Mutations in a Minibinder Against the Paenibacillus UPF0102 Protein AR543_11130

The surface that the binder covered on AR543_11130, a UPF0102 protein from Paenibacillus, ran along one face of a helix, across a short loop and down the exposed edge of a β-strand. The binder, a 92-residue miniprotein, paired its own strand with that edge and laid its first two helices alongside. Nothing was measured in a laboratory: every structure was modelled, and every effect was judged by computation.

Target sequence, possibly one domain of the protein: MAAACTARDEQQEERQDNRKLKGRIAEDTAAYYLDQQGYEILTRNWRCRSGELDIIAAVNGVIVIVEVRSRSGITHGTAAESVDWRKQRQVRETAEVYAHCMNQHHQRFRYDVISIQMNSAYQVTELEHIIEAF

Starting binder sequence: SSSSSSRRRRIRFKSFADLLRHFREGGASSESLSNFAFFGFRVFFFFILEKGGGSEAEEELEEFFAEVREVFDEEDLEDFLSKAEEFLRKLQ

Predicted complex (target, then binder):
């Protein structure tokens, strides 16, 4: 019984790990892109009670909060890449906490979205960077 | 101005090798590239399992490894393969 329960738990963890790996691939892809574009990555996955910020970067004296999104298949339209208003509010509130914690409250903040498209095999096929998405 | 409101930058990757080369040109270390390739392999492998396998799955796996080999030197390739083999061994 214990061995069977352990085996089932390991299978569920593998499925959870796969979803986490997909998200990690998307975030890593976005971070490498930002670095290549001259952004300084300040931190990633910054958390507080208000929420989590995927990537916090800096460029030209501006603090850029980057929300990373991923999708599969060939889709038309940027609607799948948009961040709903509740998520936008959560991100802004979390960024305010970050700004106070890091003594950055006097800095300009910008909110970008990076959309990572993957094929049905979860291989990255496209990256779109939307500057000042919200 | 209006151009700032439509600031969108798009990059398409022709293949997994193209993506790996892009990261290397952007300064990713060998270890970072190997880890990224291994995570990509892991996700791809579970996709193959969901499809069931067979000769098509074997061909797709061979193409994946060929793309990694195209970018990685011998040492990085050996590191990647070691990680992939250990992962497969644990799944039995």
């Amino acid at each position: 019984m214990a061995a069977a329960c352990t085996a089932r738990d390991e299978q569920q963890e593998e499925r959870q790990d796969n979803r986490k790996l997909k998200g990690r691939i998307a975030e890593d892809t976005a971070a490498y892109y930002l670095d290549q574009q001259g952004y300084e990555i300040l931190t990633r996955n910054w958390r507080c009670r208000s929420g989590e910020l995927d990537i916090i970067a800096a460029v030209n004296g501006v603090i850029v909060i980057v929300e990373v999104r991923s999708r599969s298949g060939i889709t038309h339209g940027t609607a799948a890449e948009s961040v709903d208003w509740r998520k936008q509010r959560q991100v802004r509130e979390t960024a305010e906490v970050y700004a106070h914690c890091m003594n950055q409250h006097h800095q300009r903040f910008r909110y970008d979205v990076i959309s990572i498209q993957m094929n049905s095999a979860y291989q990255v096929t496209e990256l779109e960077h939307i500057i000042e998405a919200f | 101005s209006s151009s700032s409101s439509s600031r969108r930058r798009r990059i398409r990757f022709k293949s997994f090798a193209d993506l790996l080369r892009h990261f290397r040109e952007g300064g990713a270390s060998s270890e970072s590239l190997s880890n990224f390739a291994f995570f990509g392999f892991r996700v791809f492998f579970f996709f193959i399992l969901e499809k069931g396998g067979g000769s098509e799955a074997e061909e797709e796996l061979e193409e994946f490894f060929a793309e990694v080999r195209e970018v990685f030197d011998e040492e990085d390739l050996e590191d990647f393969l070691s990680k992939a083999e250990e992962f497969l061994r644990k799944l039995q």

Each variant was compared with the parent sequence, meaning the best design up to that point. All mutations were in the binder.

The first variant changed Leu19 to Ala in the first helix, where the leucine rested against target Val124. It ranked lower than the parent sequence. Alanine made no lasting contact with the target, probably because a methyl group could not span the distance that leucine had filled.

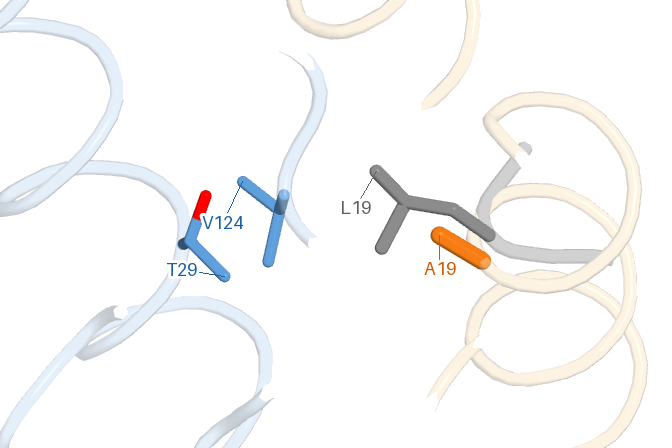
Leu19 to Ala near target Thr29 and Val124, with the old side chain in gray, the new one in orange and target residues in blue. Each close-up shows one of several predicted models, with close polar atoms joined by dashes; the description keeps to bonds found in a majority of the models.

Phe39 to Tyr and Phe46 to Val were made together in the second helix. Phe39 lay against target Leu21, Arg24 and Ile25, and Phe46 against target Glu14 and Asn18. The ranking was essentially unchanged. Tyr39 only grazed the old partners and target Asp28, while Val46 kept Asn18 but lost Glu14. Binder Phe36 gained a contact with target Thr29, and binder Arg7 lost its packing against target Ile131. The pair seemed tolerable, although opposing effects could have cancelled.

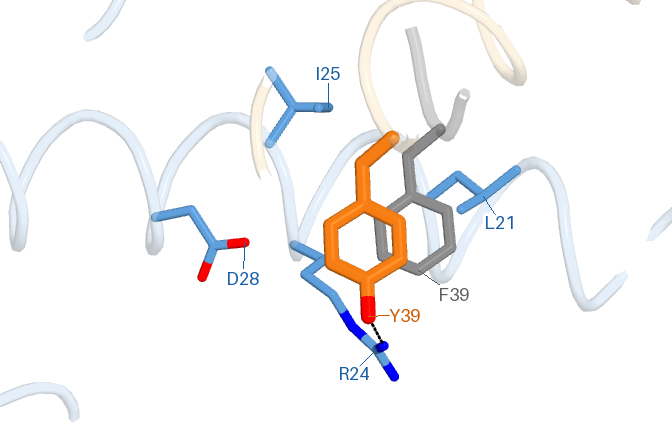
Phe39 to Tyr beside target Leu21, Arg24, Ile25 and Asp28.

Phe23, in the first helix, sat against target Thr29 and Tyr32. Changing Phe23 to Arg was predicted to destabilize the complex severely, and no reliable binding arrangement emerged. A flexible, charged side chain was probably a poor substitute for a ring that covered the nonpolar surfaces of these residues.

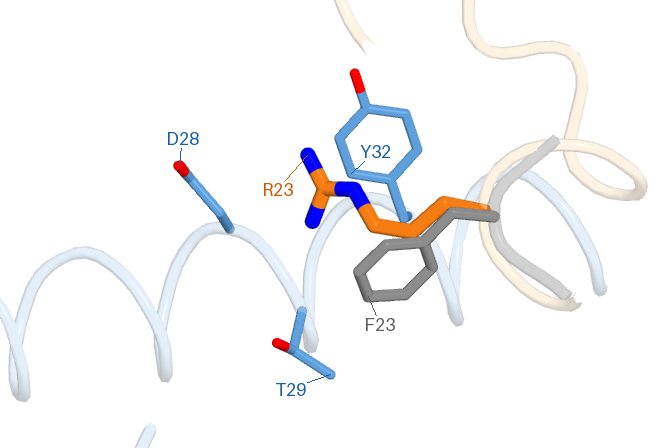
Phe23 to Arg with target Asp28, Thr29 and Tyr32.

The next mutation was Arg7 to Trp, in the loop leading into the binder's strand. Arg7 touched target Ile131 and shared a backbone hydrogen bond with it. This variant was a poorer predicted binder. The binder shifted, leaving Trp7 without a steady partner, while binder Arg9 gave up target Gln37 and His129 and paired with Ile131. The strand had apparently slipped out of register, so the result may have reflected the strand as a whole more than the fit of tryptophan.

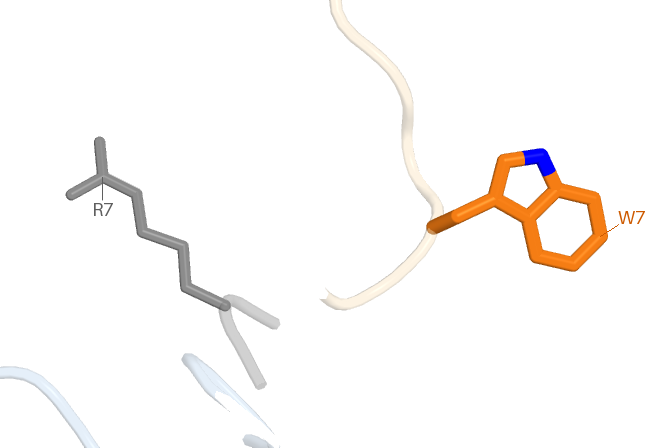
Arg7 to Trp, with the old binder laid onto the new pose and no target residue near enough to draw.

Within the strand, Ile11 was changed to Met. The isoleucine contacted target Tyr33 and formed a backbone hydrogen bond with target Leu127. The mutation was computed to be neutral. Methionine preserved both interactions, and binder Glu50 picked up a hydrogen bond to target Asn18. Either hydrophobic side chain appeared able to serve here.

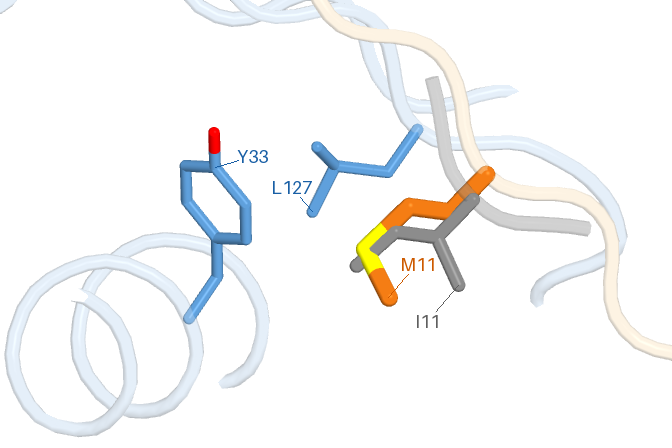
Ile11 to Met next to target Tyr33 and Leu127.

Another variant combined Arg9 to Val, in the strand, with Gly40 to Thr, in the second helix. Arg9 hydrogen-bonded to target Gln37 and paired through its backbone with target His129, whereas Gly40 just brushed target Ile25. The combination ranked higher and became the parent sequence. Val9 kept the backbone pairing but lost the bond to Gln37, and Thr40 lightly touched target Ile25, Tyr122 and Gln123. Binder His22 also gained a backbone hydrogen bond to target Gln36. Valine's preference for β-strands offered one explanation, but this variant could not separate the two mutations.

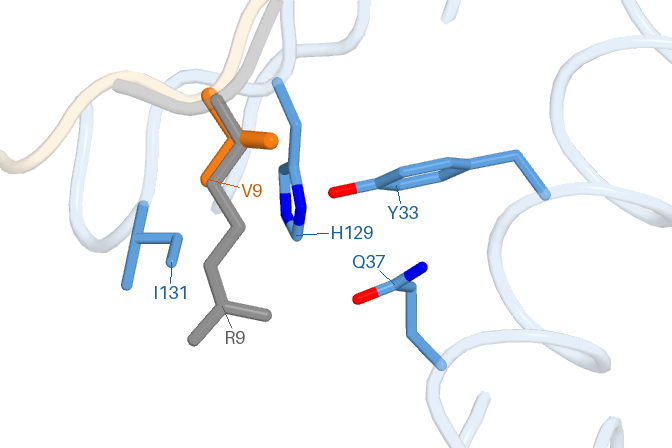
Arg9 to Val among target Tyr33, Gln37, His129 and Ile131.

Val9 to Arg was then tried with Thr40 left in place, removing the valine that paired with target His129. The reversal was computed to be strongly unfavorable. The binder moved again: Arg9 paired with target Ile131, displacing binder Arg7, and binder Arg8 and Arg10 met target Ala133 and Ile130. Valine therefore mattered in this background, probably by holding the strand in register, since a small hydrophobic residue could face target Tyr33 more comfortably than arginine.

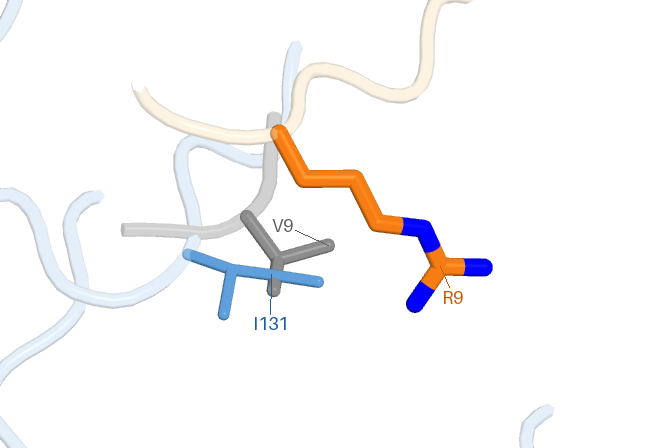
Val9 to Arg near target Ile131, with the old binder laid onto the new pose.

Phe87, in the fourth helix, had no steady contact with the target. Changing Phe87 to Thr left the ranking about where it was. Threonine made no such contact either, as might be expected of a position outside the interface.

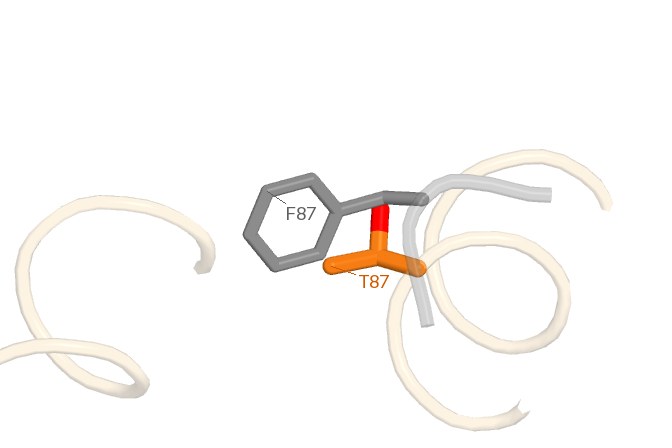
Phe87 to Thr, with the old binder laid onto the new pose and no target residue within drawing range.

The same noncontacting residue was next changed from Phe87 to Leu. No appreciable change in binding was predicted. Leucine also stayed clear of the target, and the loss of a contact between binder Phe47 and target Ala121 had no evident cost. Neither substitution established how well the binder would fold on its own.

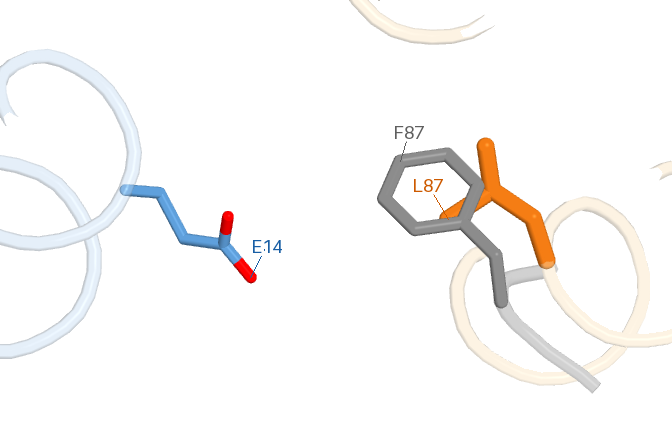
Phe87 to Leu, shown with target Glu14.

Phe46 to Tyr and Glu50 to Ser were introduced together in the second helix. Phe46 lay on target Glu14 and Asn18, and Glu50 formed a salt bridge with target Arg15. The variant ranked level with the parent sequence. Neither new residue engaged the target consistently, although binder Phe23 gained a contact with target Tyr33. This polar edge of the site probably contributed little, as exposed salt bridges must compete with water.

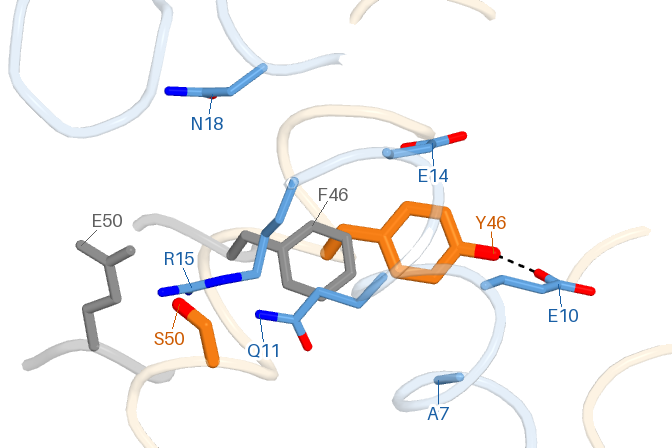
Phe46 to Tyr and Glu50 to Ser opposite target Ala7, Glu10, Gln11, Glu14, Arg15 and Asn18.

Earlier in the same helix, Phe36 rested on target Ile25 and Asp28. The mutation Phe36 to Tyr was predicted to stabilize the complex and was carried forward. Tyrosine retained those contacts, reached target Tyr32 and formed a hydrogen bond with target Thr29, while binder Phe23 added target Tyr33. The likely advantage was a hydroxyl group that found a partner without disturbing the fit of the ring.

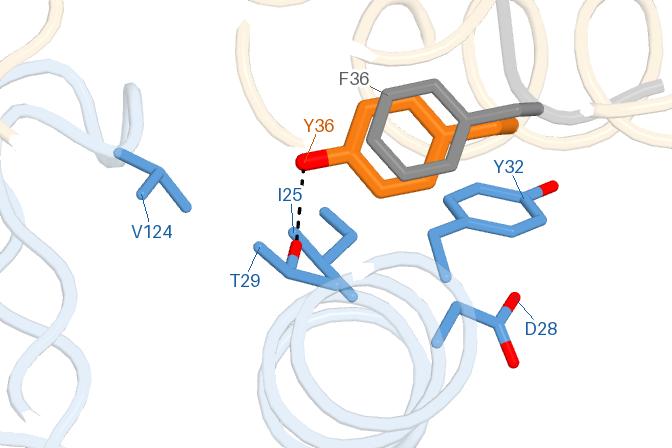
Phe36 to Tyr amid target Ile25, Asp28, Thr29, Tyr32 and Val124.

The same chemical change, Phe64 to Tyr, was made in the third helix, where the ring had only a glancing contact with target Gln123. It was computed to be unfavorable. Tyr64 gained nothing beyond that slight touch, and binder Ala28 lost its contact with target Tyr32. The local contacts did not explain the result, though a hydroxyl might have disturbed the binder's internal packing.

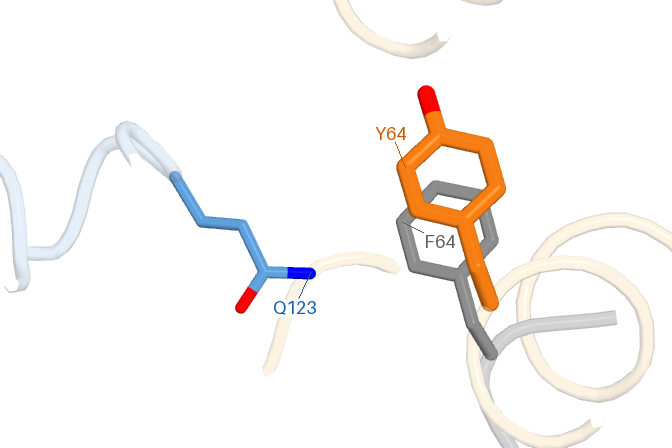
Phe64 to Tyr near target Gln123.

Tyr36 to Trp replaced the residue that contacted target Ile25, Asp28 and Tyr32 and hydrogen-bonded to target Thr29. This variant ranked below the parent sequence. Tryptophan kept the packing but not the hydrogen bond, and target Tyr32 lost both its contact with binder Ala28 and its hydrogen bond with binder Ser32. Taken with the phenylalanine result, this suggested that the site favored a well-placed hydroxyl over additional bulk.

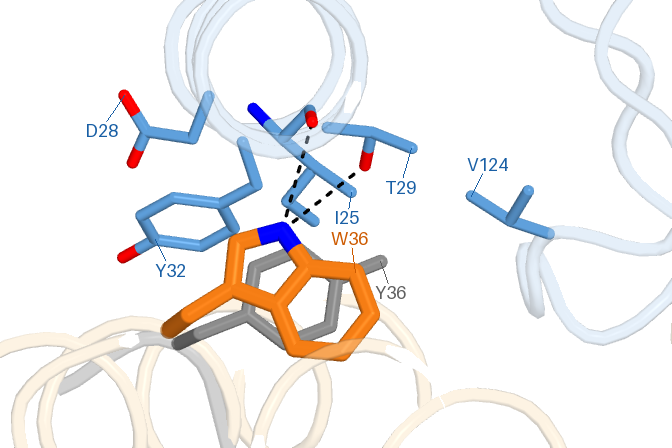
Tyr36 to Trp amid target Ile25, Asp28, Thr29, Tyr32 and Val124.

Phe13 to Asn was combined with Phe23 to Lys. At the end of the binder's strand, Phe13 lay against target Val124 and Thr125 and paired with the Thr125 backbone; Phe23 covered target Thr29, Tyr32 and Tyr33. The double mutant was a much poorer predicted binder, for which no dependable pose was found. Replacing both rings with polar groups probably removed much of the hydrophobic center of the interface, but the loss could not be apportioned between them.

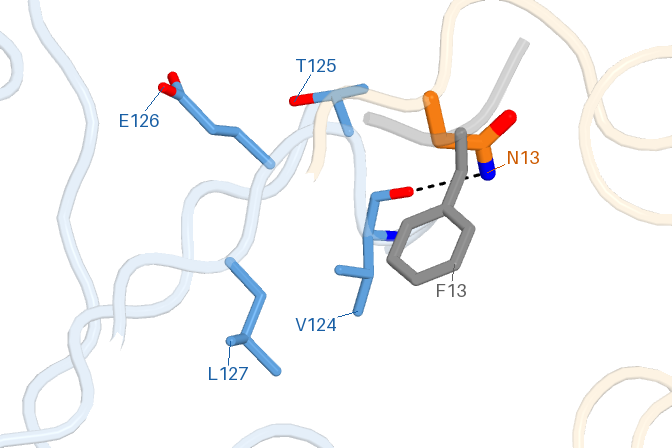
Phe13 to Asn beside target Val124, Thr125, Glu126 and Leu127.

Phe13 to Ile placed an aliphatic side chain where the ring had met target Val124 and Thr125. It ranked far lower. Isoleucine kept those contacts and the backbone hydrogen bond, but binder Val9, Arg12 and Ala28 lost their packing against target Tyr33, Glu126 and Tyr32, respectively. Hydrophobicity alone seemed insufficient, and the size and flat shape of phenylalanine may have helped to seat the surrounding interface.

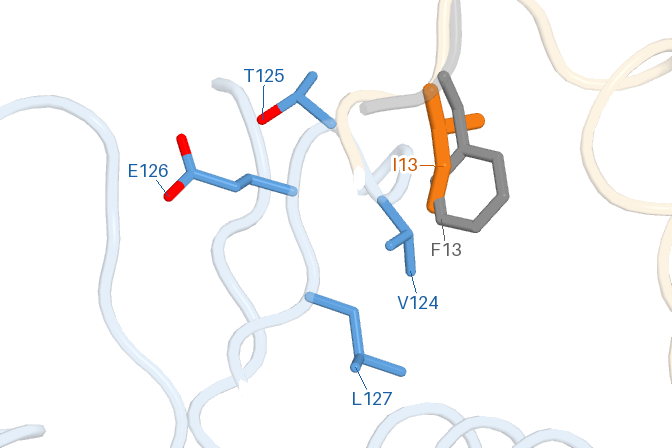
Phe13 to Ile alongside target Val124, Thr125, Glu126 and Leu127.

Arg7 to Trp was tried again, now in a parent sequence carrying Val9, Tyr36 and Thr40, where Arg7 still touched target Ile131 and bonded to its backbone. This time the mutation was computed to be favorable, and it was retained. Trp7 preserved both interactions, and the binder stayed in place. With the register presumably secured by Val9, the broad indole ring could offer isoleucine a more suitable nonpolar surface. The same mutation thus had opposite predicted effects in two backgrounds.

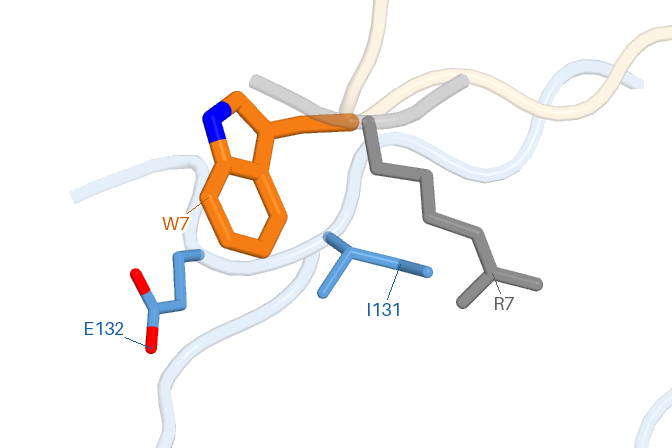
Arg7 to Trp next to target Ile131 and Glu132.

Gly26, at the end of the first helix, made only slight contact with target Gln36. Changing Gly26 to Ser was predicted to destabilize the complex greatly. Serine touched Gln36 just as lightly, but binder His22 lost its packing and a hydrogen bond with that residue, and binder Val9 lost target Tyr33. New contacts from binder Ala28 to Gln36 and from binder Arg10 to target Glu128 did not compensate. Glycine often ends a helix with backbone angles that other residues adopt less readily, so serine may have distorted the turn.

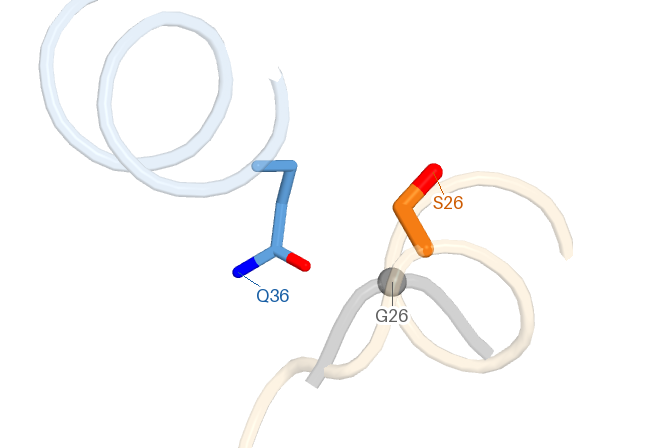
Gly26 to Ser near target Gln36.

Phe13 to Asn was also made alone, again replacing the ring that lay on target Val124 and Thr125. The variant ranked far below the parent sequence. Asparagine kept the Thr125 interactions and traded packing against Val124 for a hydrogen bond to its backbone. Binder His22 lost contacts with target Gln36, and binder Phe23 lost target Thr29. As with isoleucine, the disturbance spread beyond the mutated position, supporting the inference that the ring braced its neighbors.

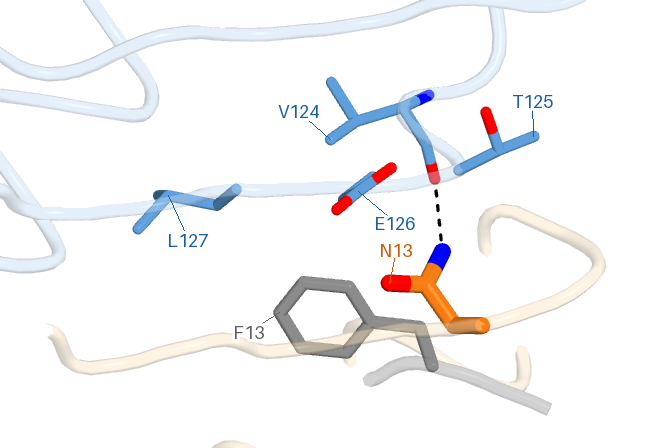
Phe13 to Asn as a single mutation, with target Val124, Thr125, Glu126 and Leu127.

The best design overall carried Arg7 to Trp, Arg9 to Val, Phe36 to Tyr and Gly40 to Thr. It ranked far higher than the starting design, and its interface was predicted with confidence.

Final binder sequence: SSSSSSWRVRIRFKSFADLLRHFREGGASSESLSNYAFFTFRVFFFFILEKGGGSEAEEELEEFFAEVREVFDEEDLEDFLSKAEEFLRKLQ

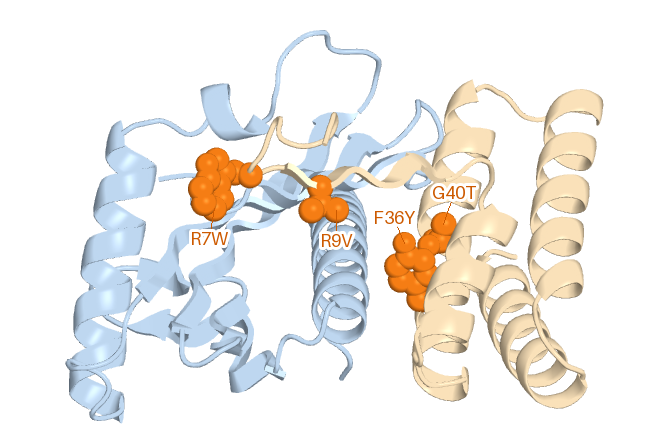
The final complex, with the target in pale blue, the binder in pale orange and side chains that differ from the start as orange spheres.

The predictions favored a binder whose strand paired in register with target Thr125 through Ile131. Valine suited binder position 9, isoleucine or methionine position 11, and phenylalanine position 13, while tryptophan helped at position 7 only in the background containing Val9. Binder Arg8, Arg10 and Arg12 formed salt bridges with target Glu126 and Glu128, although their contribution was not tested.

Beside the strand, the predictions favored binder Leu19 against target Val124, Phe23 over target Thr29, Tyr32 and Tyr33, Tyr36 hydrogen-bonded to target Thr29, and glycine at position 26. Binder positions 39, 46, 50 and 87 tolerated the changes tried, some only as pairs. The changes to avoid in the binder were a return to arginine at position 9, loss of the ring at 13, a positive charge at 23, shortening of Leu19, tryptophan at 36, serine at 26 and tyrosine at 64.